# Varying an antibody Fv against RecX

The target was the regulatory protein RecX from Eubacteriales: MSRLTGNETTEELEKKAKQQAMVLLQRMDRTEAELRQKLKEKGYPIQAEDCAVNYVKAYHYIDDERYARHYIERNQKKKGRRLIQIELEKKGIDPLIINKCMDITEDTEWNAVVELLEKKTKGRLPQNEKEEQRLYAYCIRRGFPFGVVKSAMQHWNETVEIRQENV

The starting Fv, with heavy chain (HC) and light chain (LC) each numbered sequentially: VH: EVQLVESGGGLVQPGGSLRLSCAASGFNIRYYYIHWVRQAPGKGLEWVASIWPYFKLTYYADSVKGRFTISADTSKNTAYLQMNSLRAEDTAVYYCARDNDEDLMGMAYWGQGTLVTVSS VL: DIQMTQSPSSLSASVGDRVTITCRASQSFDIDAAWYQQKPGKAPKLLIYSGSTLYSGVPSRFSGSRSGTDFTLTISSLQPEDFATYYCQQDEDIPATFGQGTKVEIK

Here is the predicted structure of the unmutated complex.
Amino acid sequence: MSRLTGNETTEELEKKAKQQAMVLLQRMDRTEAELRQKLKEKGYPIQAEDCAVNYVKAYHYIDDERYARHYIERNQKKKGRRLIQIELEKKGIDPLIINKCMDITEDTEWNAVVELLEKKTKGRLPQNEKEEQRLYAYCIRRGFPFGVVKSAMQHWNETVEIRQENV
Amino acid sequence: EVQLVESGGGLVQPGGSLRLSCAASGFNIRYYYIHWVRQAPGKGLEWVASIWPYFKLTYYADSVKGRFTISADTSKNTAYLQMNSLRAEDTAVYYCARDNDEDLMGMAYWGQGTLVTVSS
Amino acid sequence: DIQMTQSPSSLSASVGDRVTITCRASQSFDIDAAWYQQKPGKAPKLLIYSGSTLYSGVPSRFSGSRSGTDFTLTISSLQPEDFATYYCQQDEDIPATFGQGTKVEIK
Repeated sequence: MSRLTGNETTEELEKKAKQQAMVLLQRMDRTEAELRQKLKEKGYPIQAEDCAVNYVKAYHYIDDERYARHYIERNQKKKGRRLIQIELEKKGIDPLIINKCMDITEDTEWNAVVELLEKKTKGRLPQNEKEEQRLYAYCIRRGFPFGVVKSAMQHWNETVEIRQENV
Repeated sequence: EVQLVESGGGLVQPGGSLRLSCAASGFNIRYYYIHWVRQAPGKGLEWVASIWPYFKLTYYADSVKGRFTISADTSKNTAYLQMNSLRAEDTAVYYCARDNDEDLMGMAYWGQGTLVTVSS
Repeated sequence: DIQMTQSPSSLSASVGDRVTITCRASQSFDIDAAWYQQKPGKAPKLLIYSGSTLYSGVPSRFSGSRSGTDFTLTISSLQPEDFATYYCQQDEDIPATFGQGTKVEIK
């Protein structure tokens, strides 16, 4: 996309901003805030930015709710809802939209924690209370609620103990 | 541009108190871990405390637990380290740092540091 | 707290040398590490995070690797601007403990 020369009329700025927005969206889905930031970095004034954003919203080329739903779906097996919430807010999505989309179940998170523990430990039990506390902290830092982590860790510990008894 | 600026360092007597500030710009501290890391003169880096303001989660090194309190005021985009019962071994340059956007624990952005001297 | 044992404590090398610094974590589970460079009077700079990922703007002569709880920073061809102190840090868990540091001196 051509750089701005500094001599553009308002109408030319609006047209170039729409073209730039479409180029940015051809590569990937983006949030409204992301698109606004990229147009601002390219030097478009707020009037042209608004014009381009309103255009792509009207045609559903961007949609923060769609973005949030896809993001949650792609990440819910790797990250807890607390971390996903933060990441979507960092991307500039309205918390009301995020709350509407946040449909992650406790069972989904519980299973994700069990898988995370297996990968982190390679199937070995913690040797002492400090190692166990570090595993709790690691899971909390990945965004999982404490109650889910506690339950999943208890189950995972029992599962590993049974494996070791049956070897 | 992401920036962190520490302030509040100075000379204090053993047993005294001091409050450090870490003023952030170019990002919202609400969504990031903010860390305090100190370095005694001629010594290595020592992690002190961390806060995740969004969830109000705080963590402390054993050497400062019960004496130091990390906090954040998101309306001022500023983190704080309240240091009480200061000891000579707390003498150091204190840095604040922010995590990496792509990974939560790498400290990608650092302030210039503020010197705290604990001496009678 | 996880202890990060870094070695050597110092080394001297010539421009063009391959330099290797190692770090070992005290816990039995695999962790990731970050590596930092610090020059006198300056704040540290992030070089490597998540064990082996090069931070944006860091020269490609820096690389990181891991094997379980052992971590290595390699400078493939040492440059004059690389004299500094280097720190490892476990970057997956809190507390975010650092190694003791390695001072690299250019001959």

All structures and binding effects described here were predicted by computation, and none was measured.

## HC F55->L

HC F55, in CDR-H2, lay against target R82 and I86. Predicted binding improved with leucine, and this variant became the baseline. Leucine kept both contacts, suggesting that the site did not need an aromatic ring. Elsewhere, HC L57 reached target I140 and LC D30 gained a backbone hydrogen bond to target K120, while LC S28 lost its bonds to target E131.

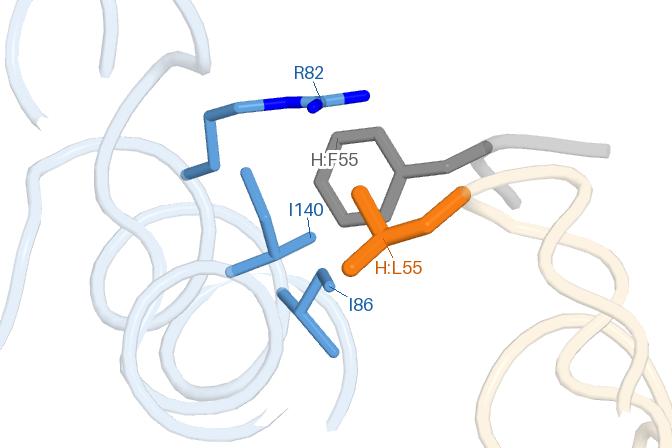
HC F55->L near target R82, I86 and I140, with the old side chain gray, the new one orange and target residues blue. Here and below, any dashes link polar atoms that lie close in one sampled model; the text counts only contacts that most of the models share.

## HC L55->R + HC D101->G + LC D93->N

HC L55 touched target R82 and I86. HC D101 in CDR-H3 formed a salt bridge with target K90, and LC D93 in CDR-L3 paired with target K120 and R141. Predicted affinity fell sharply, and the baseline stayed. No reliable pose emerged. Removing two acids and adding an arginine plausibly suited this basic surface poorly, though no single replacement could be blamed.

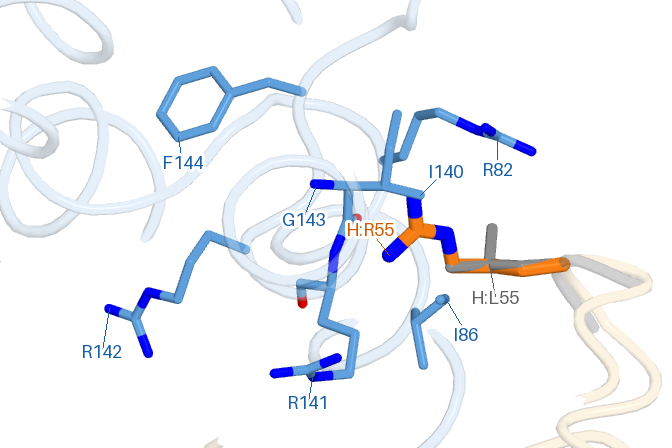
HC L55->R, overlaid on the baseline pose, with target R82, I86 and I140 through F144.

## HC L57->P

HC L57, in CDR-H2, rested on target I140. Proline seemed to diminish modelled affinity greatly and was dropped. It made no stable target contact. HC Y54 lost its hydrogen bond to target E89 and HC L55 left target I86, although HC L104 reached target R141. Proline's constrained backbone may have distorted the loop.

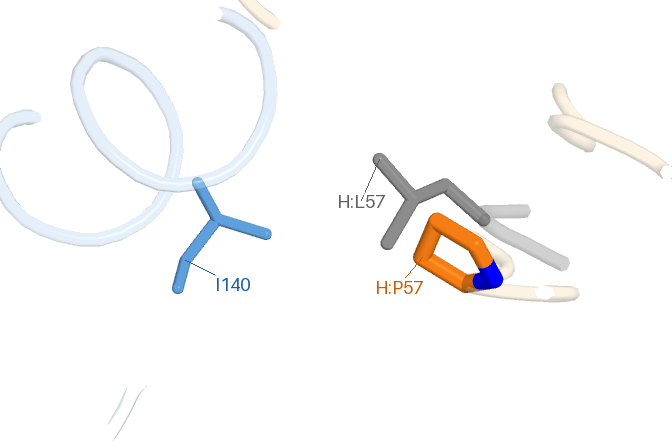
HC L57->P beside target I140.

## HC Y31->V + HC L57->Y + LC E92->P

HC Y31, in CDR-H1, covered target I86, E89 and K90 and hydrogen-bonded to E89, while HC L57 touched target I140. LC E92, in CDR-L3, engaged target K120, Y138 and R141. The prediction was a large regression, so the baseline stood. The variant could not be placed with confidence. Lost hydrogen bonds, crowding by the new tyrosine or strain from proline could each have contributed.

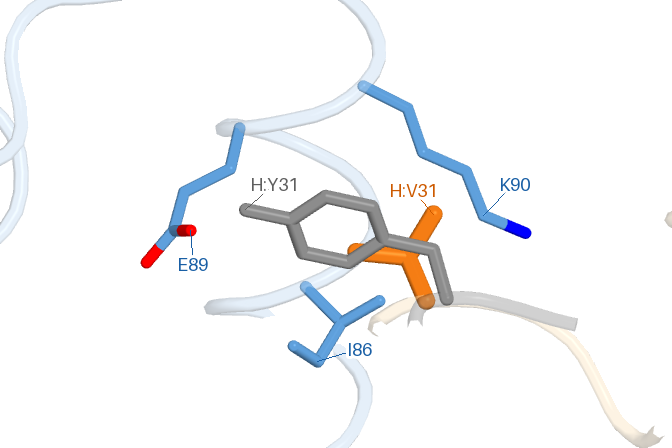
HC Y31->V with target I86, E89 and K90.

## HC Y33->F

HC Y33, in CDR-H1, leaned against target R141. With phenylalanine there, the Fv was predicted to bind more tightly, making this the new baseline. The ring still met R141, so the hydroxyl appeared dispensable. The contacts did not explain the gain, since LC E92 actually lost its salt bridge to target K120 and its backbone bond to R141.

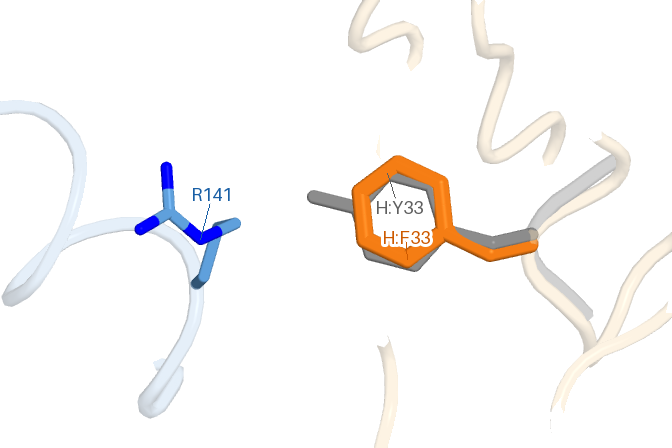
HC Y33->F beside target R141.

## HC W52->L

HC W52, in CDR-H2, spanned target L83 and I86. Predicted binding was much weaker with leucine, which was not kept. No dependable pose remained. Although also hydrophobic, leucine probably could not replace the broad indole face over these two aliphatic side chains.

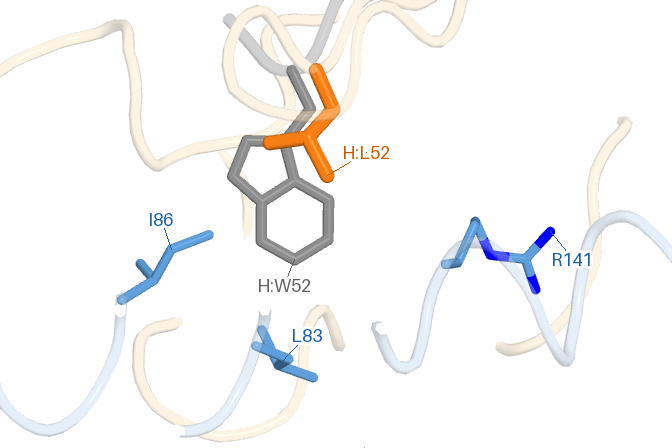
HC W52->L with target L83, I86 and R141.

## LC D93->F

LC D93 formed salt bridges with target K120 and R141. Predicted affinity stayed about the same with phenylalanine, and the baseline was retained. The ring settled against target R134, L135 and Y138. HC L104 and LC D91 gained backbone bonds to target R141, while HC Y59 left it and LC E92 lost its hydrogen bond to Y138. New packing apparently offset the lost charge pairs.

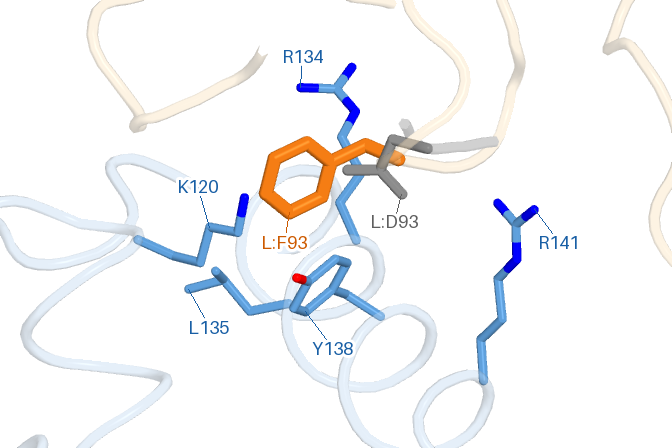
LC D93->F among target K120, R134, L135, Y138 and R141.

## LC F29->N + LC D30->H + LC I94->L

In CDR-L1, LC F29 nestled among target T121, R124, P126, E131 and L135, and LC D30 contacted target K120 and K122. LC I94 touched target R141. Together the replacements appeared to diminish computed affinity and were set aside. Asparagine only grazed K122, histidine lay on target K119 and K120 without the former backbone bonds, and leucine still met R141. Vacating the phenylalanine site was a likely cost, though it was not tested alone.

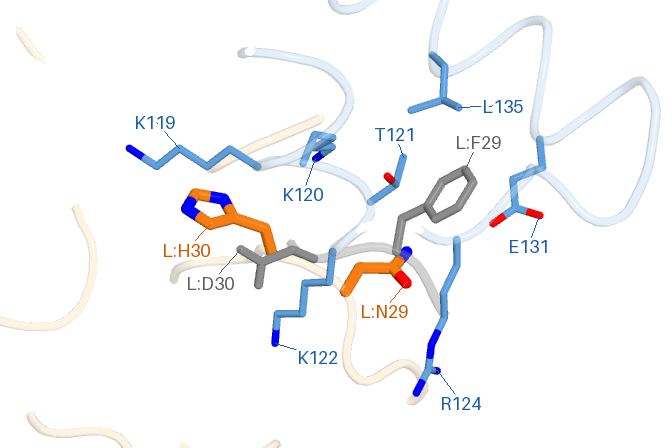
LC F29->N + LC D30->H with target K119 through K122, R124, E131 and L135.

## HC L57->I

HC L57 still rested on target I140. Isoleucine brought essentially no predicted change, so leucine stayed. The new side chain only brushed I140, while LC E92 regained its links to target K120 and R141. Close packing here seemed optional, suggesting that proline's earlier cost came from the backbone.

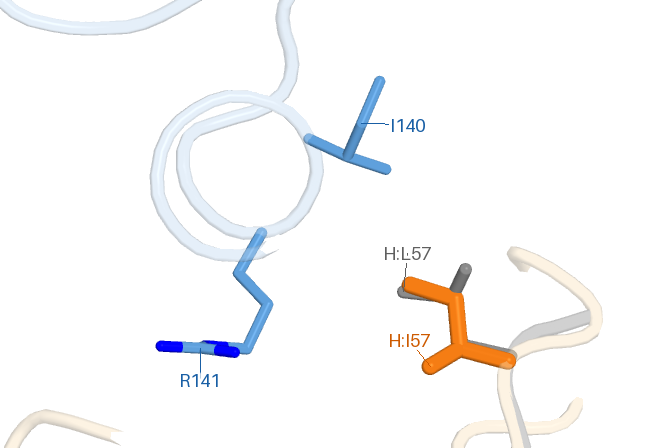
HC L57->I near target I140 and R141.

## HC F33->E + LC E92->D + LC D93->F

HC F33 lay on target R141, LC E92 touched and hydrogen-bonded to target Y138, and LC D93 paired with target K120 and R141. With all three replaced, the Fv was predicted to bind more tightly, and this became the baseline.

HC E33 formed a salt bridge with R141. LC D92 formed one with K120, touched Y138 and made a backbone bond to R141. LC F93 lay against target K120, R134, L135 and Y138, and HC L55 gained a backbone bond to target R82. Since LC D93->F alone had been neutral, the combination may have worked by keeping the ring's packing while other acids took over both salt bridges.

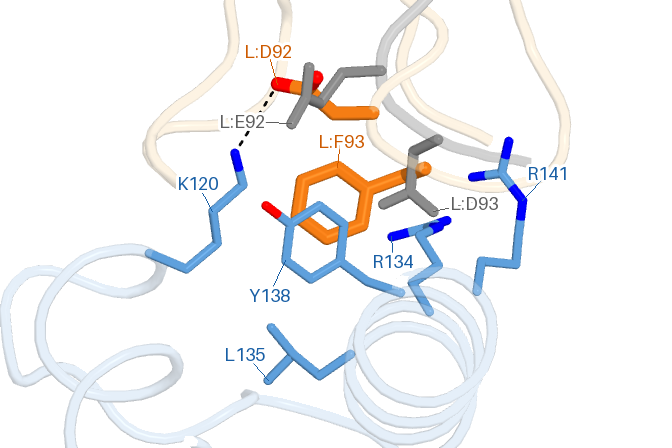
LC D93->F + LC E92->D with target K120, R134, L135, Y138 and R141.

## HC Y54->T + LC F29->T + LC F93->V

HC Y54 covered target Q85, I86 and E89 and hydrogen-bonded to E89. LC F29 touched target T121, E131 and L135, and LC F93 met target K120, R134, L135 and Y138. Predicted binding weakened greatly, and the baseline held. HC T54 retained only I86, LC V93 retained only R134, and LC T29 scarcely reached K120. HC R30 also lost its salt bridge to E89. Shrinking three aromatics at once probably removed too much buried surface.

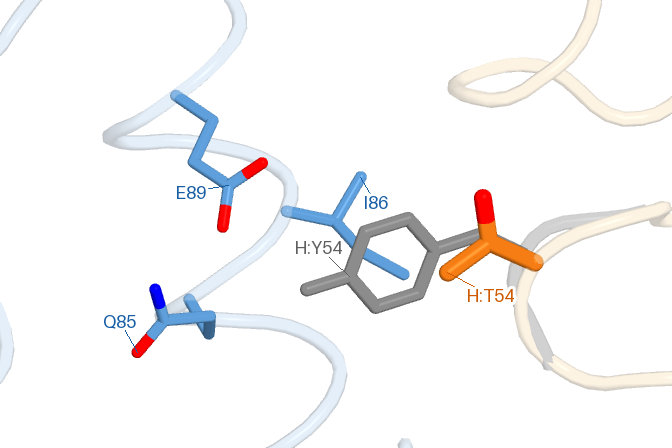
HC Y54->T with target Q85, I86 and E89.

## LC S28->Y

LC S28, in CDR-L1, hydrogen-bonded to target R124. Predicted affinity held roughly steady with tyrosine, and serine was kept. The ring lay against target K122 and R124, and LC Q27 reached target E131, but LC D92 and LC F93 lost packing with target K120. These gains and losses may have cancelled.

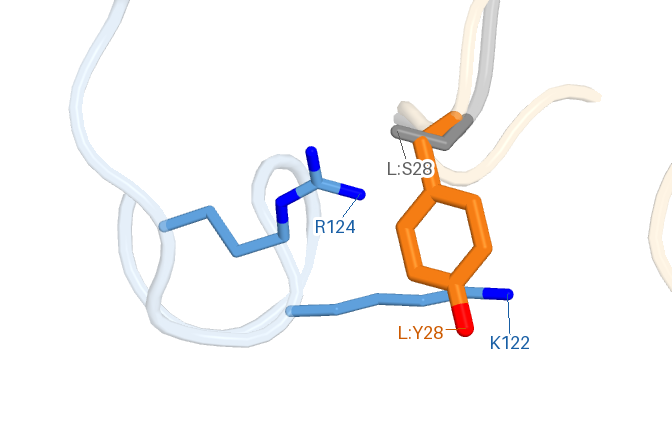
LC S28->Y beside target K122 and R124.

## LC I31->L

LC I31, in CDR-L1, made only glancing contact with target K120. Leucine seemed to leave modelled affinity intact, and the baseline was unchanged. It was equally distant from K120, so a similar side chain at this peripheral position presumably mattered little.

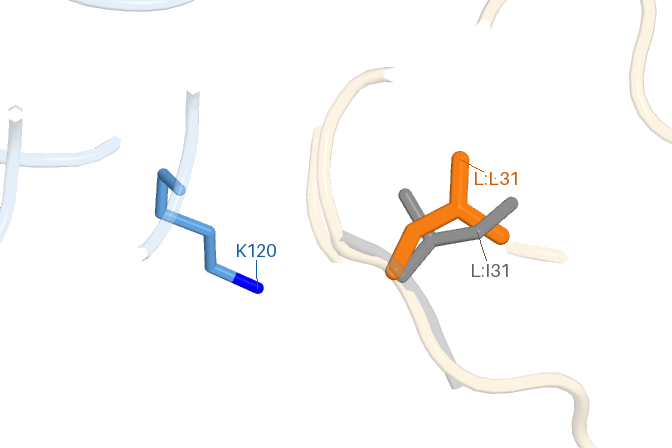
LC I31->L near target K120.

## HC Y31->R

HC Y31 covered target I86, E89 and K90 and hydrogen-bonded to E89. Arginine was a predicted regression and was discarded. It kept I86 and K90 but did not pair with E89, despite their opposite charges. HC Y54 swapped E89 for target R82, and HC W52 left I86. The tyrosine may therefore have helped hold its aromatic neighbours in position.

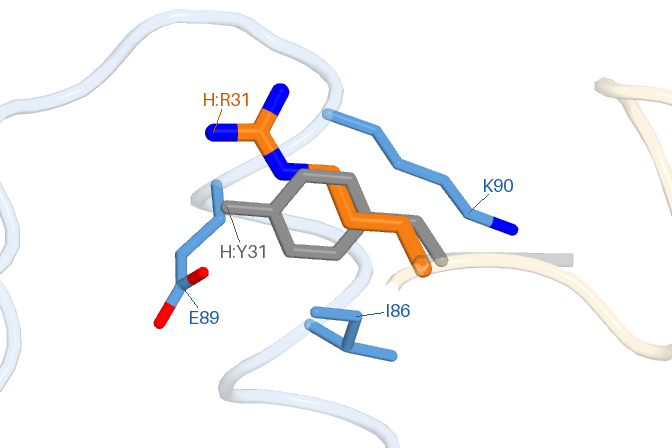
HC Y31->R with target I86, E89 and K90.

## LC D92->K

LC D92 formed a salt bridge with target K120, touched target Y138 and made a backbone bond to target R141. With lysine, the Fv was predicted to bind about as before, and aspartate stayed. Lysine kept the Y138 contact and the backbone bond but brought like charge near K120. LC D30 picked up a salt bridge to K120, which may have compensated.

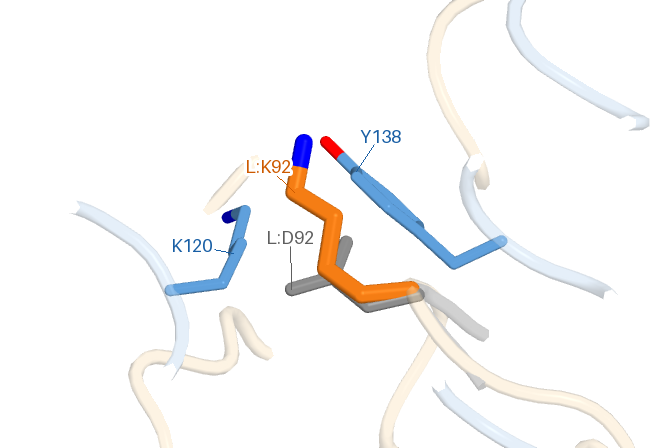
LC D92->K beside target K120 and Y138.

## The final design

The best design carried HC Y33->E + HC F55->L + LC E92->D + LC D93->F. It had a confidently modelled interface and was predicted to bind far better than the start.

Its sequence was: VH: EVQLVESGGGLVQPGGSLRLSCAASGFNIRYYEIHWVRQAPGKGLEWVASIWPYLKLTYYADSVKGRFTISADTSKNTAYLQMNSLRAEDTAVYYCARDNDEDLMGMAYWGQGTLVTVSS VL: DIQMTQSPSSLSASVGDRVTITCRASQSFDIDAAWYQQKPGKAPKLLIYSGSTLYSGVPSRFSGSRSGTDFTLTISSLQPEDFATYYCQQDDFIPATFGQGTKVEIK

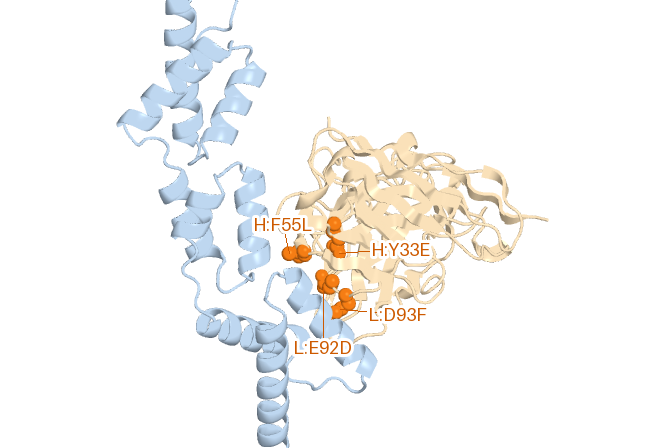
The final complex, with RecX pale blue, the Fv pale orange and side chains differing from the start as orange spheres.

## What RecX wants from a binder

The predictions favored large aromatics over the target's helical patch of L83, I86, E89 and K90. HC W52 and HC Y31 had the most direct support, with HC Y54 supported only by a combined variant. Beside them, leucine suited HC 55, and either leucine or isoleucine served at HC 57. On the light chain, the favored design placed LC F29 and LC F93 around target L135, with the latter also reaching R134 and Y138.

The predictions also favored acidic partners for target R141 and K120, supplied by HC E33 and LC D92, although the K120 partner appeared interchangeable. LC 28 and LC 31 tolerated the replacements tried. The changes to avoid were shrinking the contacting aromatics, putting arginine at HC 31 or proline at HC 57, and probably stripping several acids from opposite this basic surface.